Nineteen is not the title.(Please disregard the stray line above; the document begins here.)

Designing a nanobody against a DUF7344 domain-containing protein

The target, a DUF7344 domain-containing protein from unclassified Halobacteriales: MSTSSSPAERTGTADLTTDERHRLLSNDRRRATLAVLGDRTAPVKLADLAAAVANRMTDADAADEELVDRMKASLHHAHLPKMDSLGVVEYEPGTCRVESYRPVPDAAVI

The starting nanobody, numbered sequentially along the chain: QVQLVESGGGLVQVGGSLRLSCVVSGSLDEDYFIGWYRQAPGKRREMVADIYNADGTYYAGSVKGRFTISRDNAKKTSYLQMNNVKPEDTGVYYCRLDDWGAYWGQGTQVTVSS

Folding the sequences together gives this model.
Amino acid sequence: MSTSSSPAERTGTADLTTDERHRLLSNDRRRATLAVLGDRTAPVKLADLAAAVANRMTDADAADEELVDRMKASLHHAHLPKMDSLGVVEYEPGTCRVESYRPVPDAAVI
Amino acid sequence: QVQLVESGGGLVQVGGSLRLSCVVSGSLDEDYFIGWYRQAPGKRREMVADIYNADGTYYAGSVKGRFTISRDNAKKTSYLQMNNVKPEDTGVYYCRLDDWGAYWGQGTQVTVSS
């Protein structure tokens, strides 16, 4: 007897409608955030995420502290809550941590 | 479709003041950041100031205390008041709106002369 039926419970990918996916990917900061999260293991501190996202989005070897601080504000107030509302991340604003995230299919395949 | 139009750029003397405006048109969701970025020739575009909904303004260290961002939601307009301008403030100033999408204006030139 084969047990080749794959358990559906093992997929961790986000389940987004076409409209939700377009919204999610319509902003370069969220695309960069997804890329950084794909290289990390949750939980991820906002400060570490913002630094990595800011570095990814600059041509310099490292983003300066002012750019990182503004990225932290942008992620905290706007982007992480939007991504949480779509089920892409679990963001805890009280501790400033991304507790978990779900891969978004085809974000990198384009 | 969201569109942004900047105005108010021009020539200003060192130590002077200038006010930039960004008029937003189109359909928006509930919350958005609107901010100002600038680009000097040969340099990367850098964030200058952001304003979020009801609660937050953020400034680059290089402009803090000299520039003020504000918004008038009834007019769908953001303002950047530039006071005590310096030669390094010269550049093309862009407004950017972060809703679900990232939207940019076409830019307005600010030139600080001595």

All structures and mutation effects described here come from computational prediction rather than measurement.

What does F33Y+G56V+D99S do to the starting nanobody? The variant scores far above it and becomes the parent sequence. In CDR1, Y33 keeps the phenylalanine's packing against target A73, S74 and H77. In CDR2, V56 reaches target H77, where glycine made no lasting contact. In CDR3, S99 forms a backbone hydrogen bond with target R30, which the aspartate only grazed, and binder G101 gains one with target N27. The added packing and bonding may both help, but their shares cannot be separated.

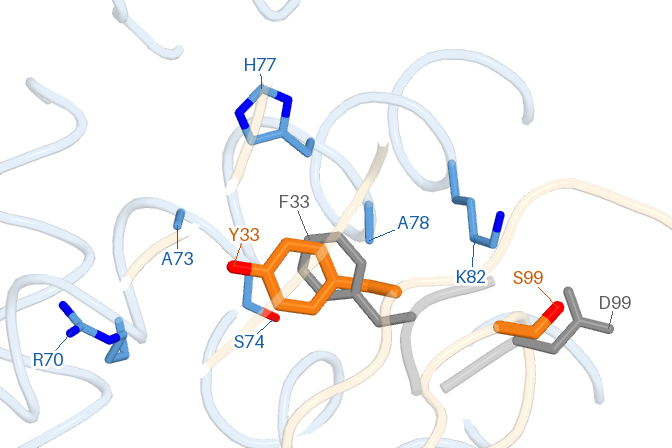
F33Y and D99S near target A73, S74, H77 and K82, with old side chains in gray, new ones in orange and target residues in blue. Here and below, any dashes link polar atoms that lie close in one sampled model; the discussion ignores those that don't recur across predictions.

How does D31W+Y52N+G101H compare? It scores far below the parent sequence. W31 in CDR1 finds no steady partner, and N52 in CDR2 gives up the tyrosine's packing on target H77, which binder V56 also leaves. H101 trades the backbone bond with target N27 for contacts with target S26. Uncovering H77 is a plausible cost.

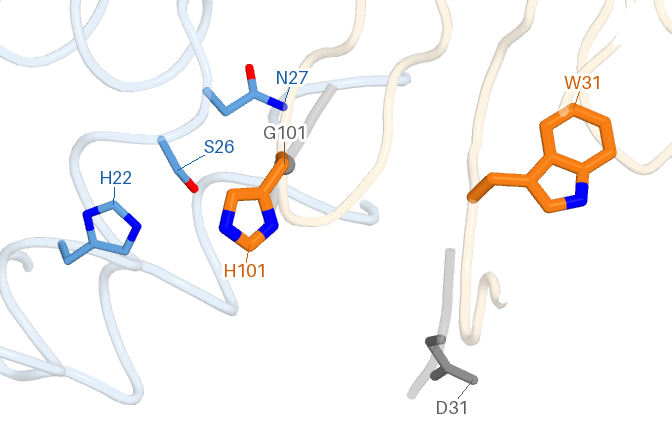
G101H and D31W, with target H22, S26 and N27.

What happens with L28D+E30D+Y58F? The calculation favors it, and all three mutations are carried forward. In CDR2, F58 lies against target D69, R70 and A73, whereas tyrosine packed only on A73. In CDR1, D28 brushes target R23 and D30 stays free, while binder D29 between them gains a salt bridge with target K82. Broader ring packing and an acidic loop facing basic residues could both contribute.

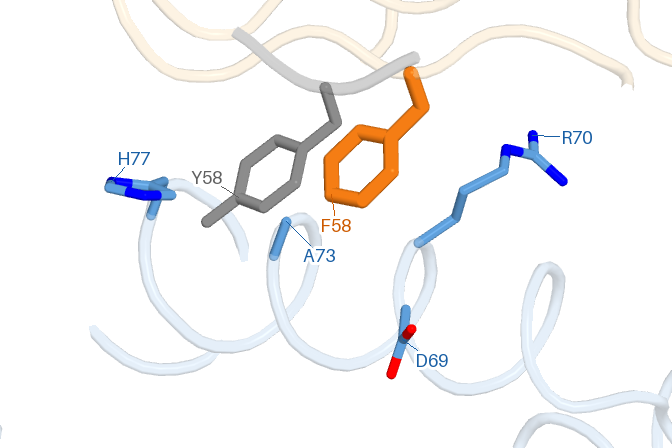
Y58F beside target D69, R70, A73 and H77.

Where does Y33W+F58V+S99F land? It falls far below the parent sequence, with no reliable binding pose. Binder Y33 and F58 had covered the target helix from D69 to A78, and binder S99 made backbone bonds with target N27 and R30. Extra bulk at 33 or 99 may crowd the interface, while valine offers less surface than a ring.

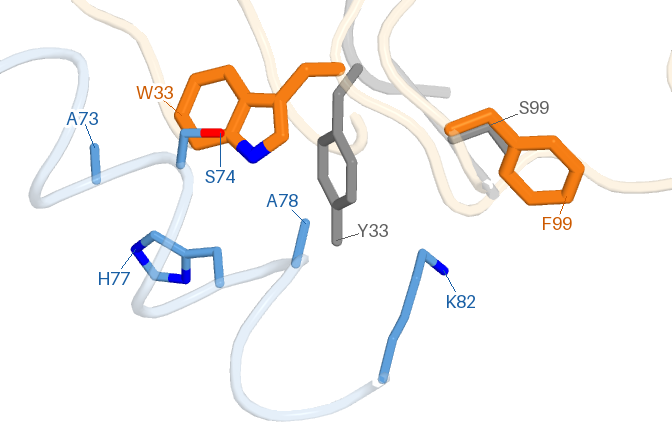
S99F and Y33W, with target A73, S74, H77, A78 and K82.

How does F58K+W100L+G101Y fare? It is strongly disfavored, and the model cannot place it with confidence. In the parent sequence, W100 of CDR3 rests among target R23, R30, K82 and L86, whose long side chains suit a broad ring. Leucine probably fills that space less well, K58 would bring positive charge toward target R70, and Y101 adds bulk near target N27.

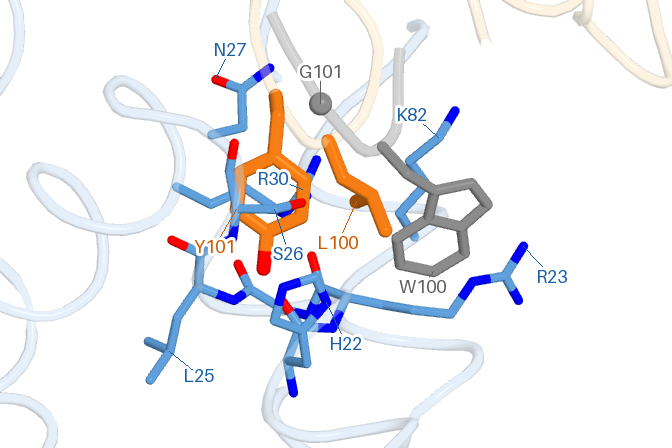
W100L and G101Y overlaid on the parent pose, with target R23, S26, N27, R30 and K82.

What is the effect of F58Y+D98E+A102P? The variant scores far below the parent sequence. In CDR3, E98 keeps the aspartate's salt bridge with target R29 and hydrogen bond with H79, but drops those with N27 and S74. Binder S99 and G101 also lose their bonds with target N27. Y58 adds a bond to the backbone of target D69 and P102 packs on target N27, but these apparently cannot offset the disturbed CDR3 network.

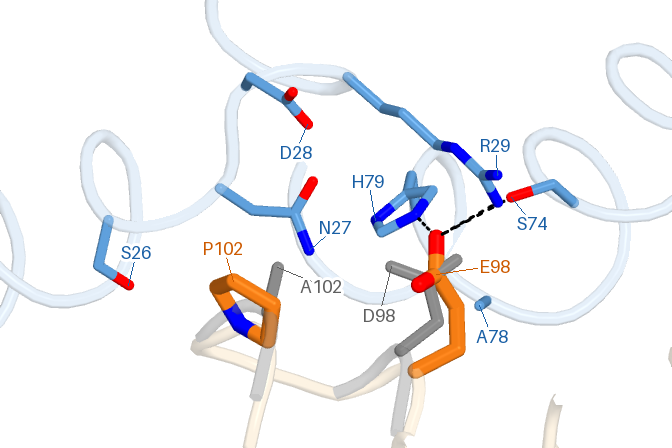
D98E and A102P near target N27, R29, S74 and H79.

How does the calculation treat Y33F+N53D+A102D? The variant is favored and becomes the parent sequence. The restored F33 gives up a hydrogen bond to the backbone of target H77 and packs across A73, S74 and H77. Binder V56 returns to target H77, and binder D31 gains a backbone bond with target K82. D53 in CDR2 has no steady partner and D102 only skims target S26 and N27, so direct contacts say little about their roles.

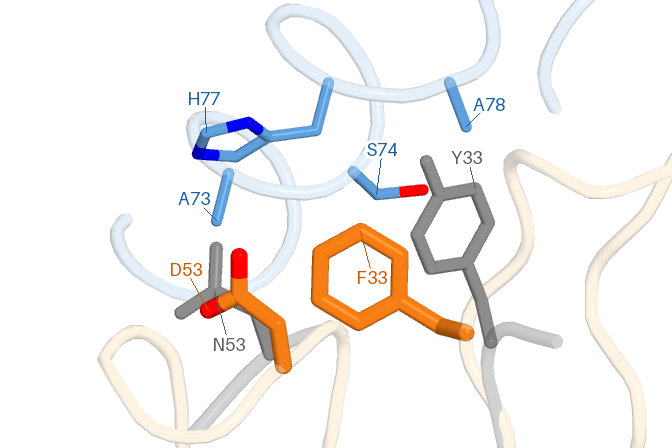
Y33F and N53D, with target A73, S74, H77 and A78.

What follows from D28P+F33Y+W100Q? The calculation strongly disfavors it. Proline removes the salt bridge that binder D28 now makes with target R23. Q100 keeps a backbone bond with target R30 but none of the tryptophan's packing. Y33 regains its bond to target H77 and has appeared in favored variants, making the other two mutations likelier causes.

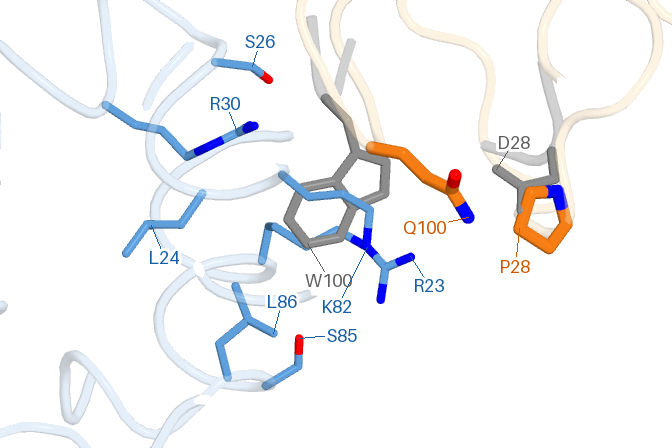
W100Q and D28P, with target R23, R30, K82 and L86.

What about D31F+F58E+D102T? It scores far below the parent sequence and yields no dependable pose. Binder D31 had a backbone bond with target K82, while D102 hardly touched the target. E58 replaces a packing ring with a negative charge near target D69, a possible mismatch even with R70 next door.

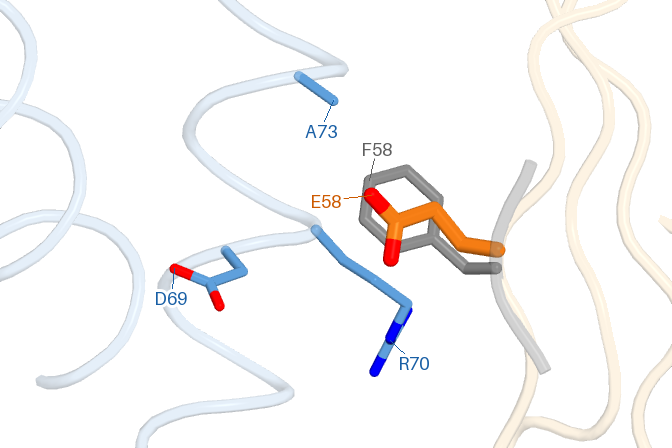
F58E beside target D69, R70 and A73.

How does Y52S+D98F+W100D perform? It is heavily disfavored, with no trustworthy placement. Serine removes the ring that rested on target H77, and D100 is much smaller than tryptophan. F98 can make neither the salt bridge with target R29 nor the aspartate's side-chain hydrogen bonds. Any of these losses could matter.

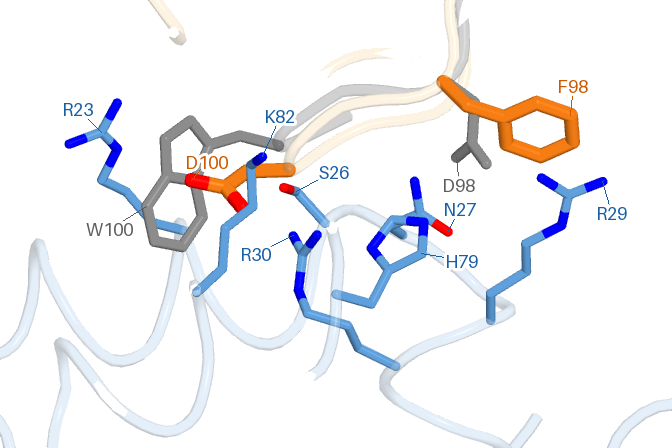
W100D and D98F overlaid on the parent pose, with target R23, N27, R29, R30, H79 and K82.

What does D29Y+F33G+D98L bring? The variant scores far below the parent sequence, and its pose shifts. Y29 loses the salt bridge with target K82, G33 has no side chain to lay against the target helix, and L98 merely grazes target A78. Although similar to aspartate in size, leucine cannot supply its polar bonds.

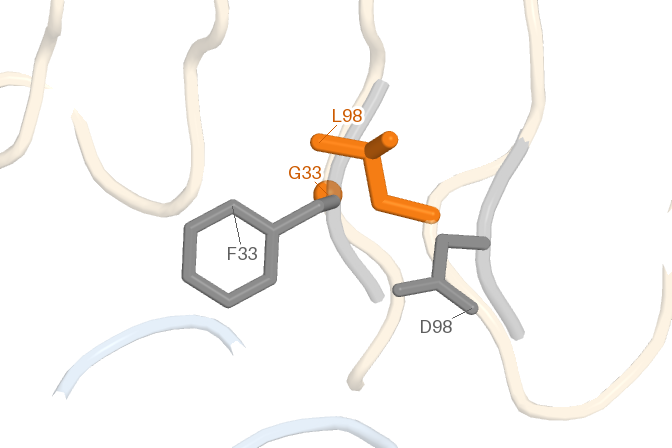
D98L and F33G, with the parent binder overlaid on the variant's pose.

Where does D29N+F33Y+Y52T stand? It sits far below the parent sequence. Neutral N29 loses the salt bridge with target K82, though binder D31 picks one up. T52 still touches target H77, but Y33 and binder V56 do not. Binder D28 also loses its pairing with target R23, suggesting that small losses add up across the interface.

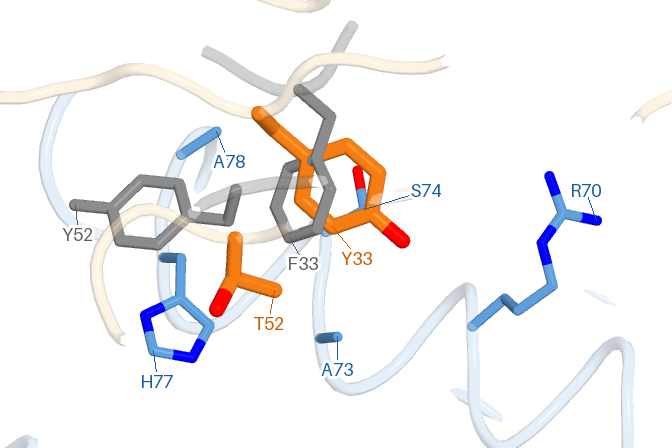
F33Y and Y52T, with target A73, S74, H77 and A78.

How is D29L+D31E+R96Y rated? The calculation disfavors it by a wide margin. E31 preserves the backbone bond with target K82, and Y96 in CDR3 replaces a close approach of like charges with a hydrogen bond to target R29. However, L29 cannot pair with target K82, and binder V56 leaves target H77. Those losses may outweigh the relieved repulsion.

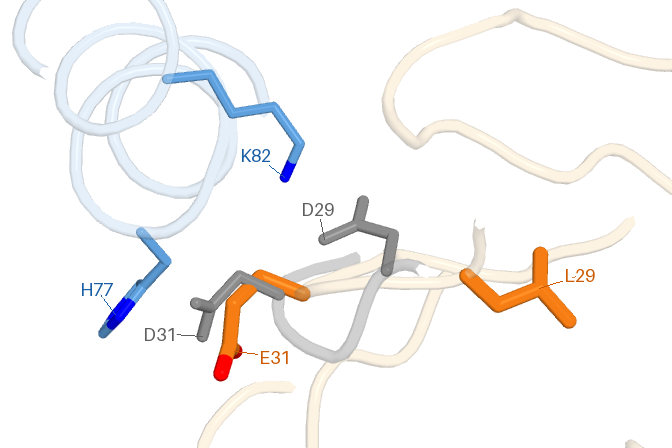
D31E and D29L, with target H77 and K82.

What comes of D31P+D98S+S99P? It scores far below the parent sequence, without a credible pose. Binder positions 31 and 99 both made backbone hydrogen bonds, with target K82 and with N27 and R30 respectively. Proline has no backbone NH and restricts loop shape, which may disrupt them. S98 also lacks the charge to pair with target R29.

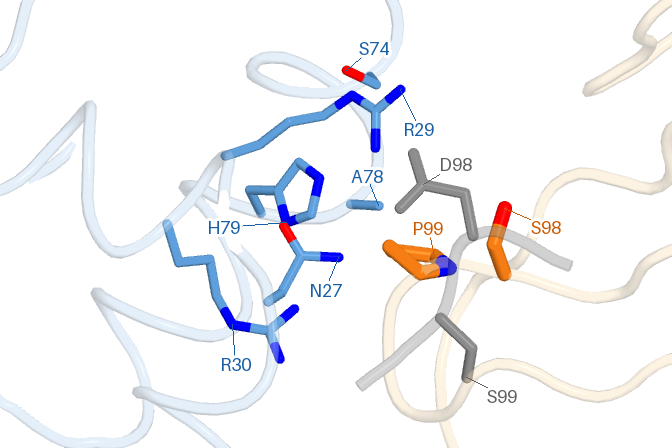
S99P and D98S near target N27, R29, R30, S74 and H79.

How does V56I+Y59N+D98G do? It is strongly disfavored. I56 packs on target H77 as valine did, and N59 in CDR2 lightly touches target E66 where tyrosine had no steady partner. G98 loses the aspartate's contacts with target N27, R29, S74 and H79. That is the most evident damage, although CDR1 also loses bonds with target R23 and K82.

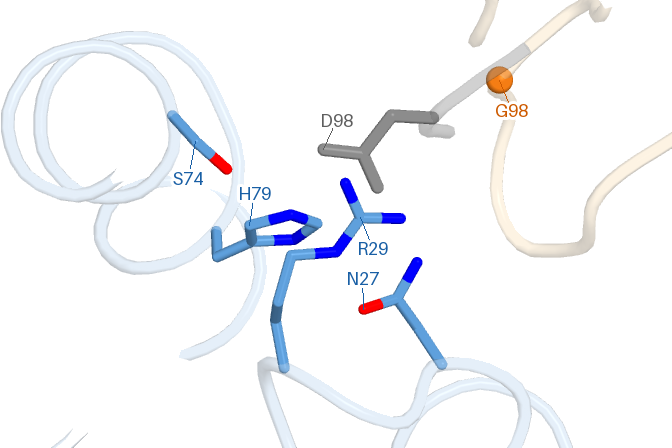
D98G, with target N27, R29, S74 and H79.

What is the result of D28N+Y52D+R96Y? The variant scores far below the parent sequence, and its placement is uncertain. N28 lacks the charge that paired with target R23, and D52 removes the ring from target H77. Y96 eliminates the like charge near target R29, but again the combination fares poorly.

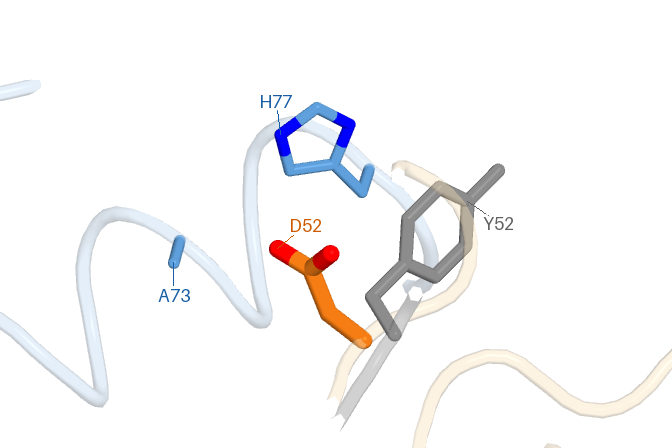
Y52D overlaid on the parent pose, with target A73 and H77.

What happens under D28I+D31N+D53N? The calculation places it far below the parent sequence. I28 loses the salt bridge with target R23, N31 bonds to the backbone of target H77 instead of K82, and position 53 remains free. Binder F33 and V56 both leave target H77. Removing acidic side chains may weaken attraction to this basic surface and let the loops slip.

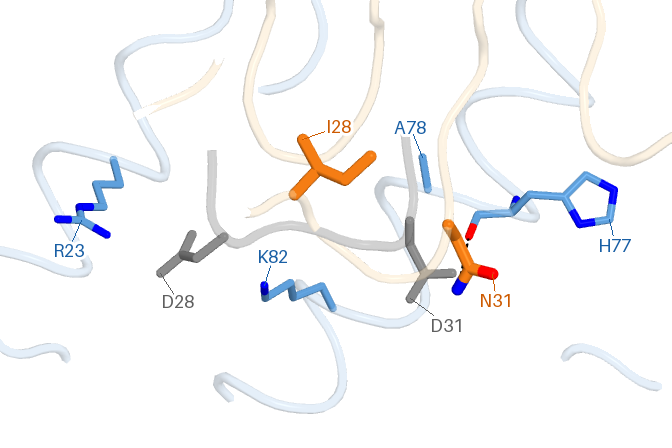
D31N and D28I, with target R23, H77, A78 and K82.

How does Y52E+Y59V+R96E turn out? It is heavily disfavored, and no convincing pose emerges. E96 might be expected to complement target R29 better than arginine, but E52 sacrifices the ring on target H77. Binder Y59 had no steady target contact, so contacts cannot explain any effect of V59.

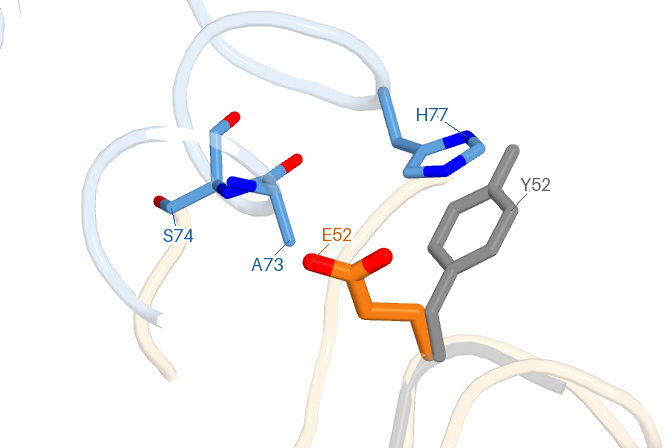
Y52E overlaid on the parent pose, with target A73, S74 and H77.

What does D98N+W100Y+G101Q do? It scores far below the parent sequence, with no well-defined pose. N98 keeps the aspartate's shape but not the charge that paired with target R29. Y100 offers a smaller ring than tryptophan, and Q101 adds a side chain where glycine's backbone bonded with target N27. Together, even fairly conservative changes here appear costly.

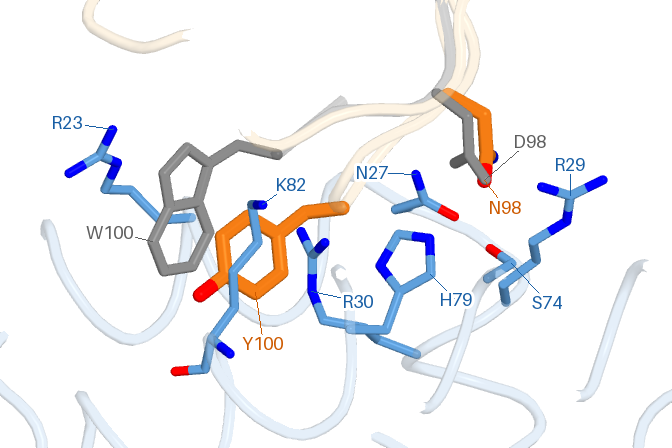
W100Y and D98N overlaid on the parent pose, with target R23, N27, R29, R30, H79 and K82.

The best design carries L28D+E30D+N53D+G56V+Y58F+D99S+A102D, with position 33 back at phenylalanine. It scores far above the starting nanobody and has a confidently predicted interface.

Its sequence is: QVQLVESGGGLVQVGGSLRLSCVVSGSDDDDYFIGWYRQAPGKRREMVADIYDADVTFYAGSVKGRFTISRDNAKKTSYLQMNNVKPEDTGVYYCRLDSWGDYWGQGTQVTVSS

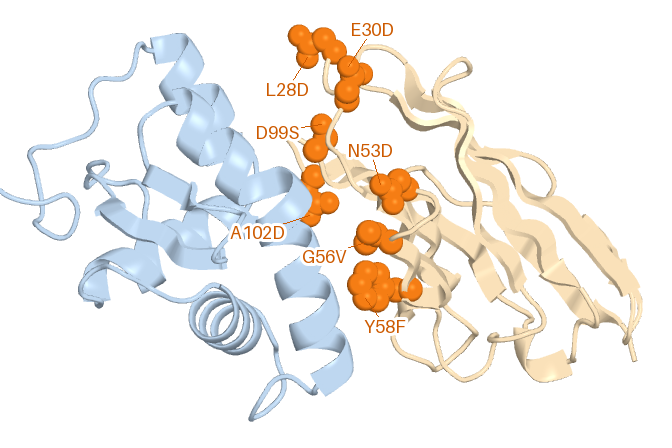
The whole complex, with the target in pale blue, the binder in pale orange and side chains that differ from the start as orange spheres.

Because mutations always came in groups, preferences at single positions are inferences. In CDR3, the predictions favor aspartate at 98, paired with target R29 and hydrogen-bonded to N27, S74 and H79, and tryptophan at 100, packed among target R23, R30, K82 and L86. Small S99 and G101 accompany them with backbone bonds. Every variant replacing D98 or W100 scores far lower.

Along the target helix from D69 to H77, the predictions favor aromatic and nonpolar cover from binder F33, Y52, V56 and F58, with framework M47 against target R70. In CDR1, they favor aspartates at 28, 29 and 31, facing target R23 and K82. They argue against stripping those charges, replacing the packing rings with small or charged side chains, and putting bulk or proline at binder positions 99 and 101.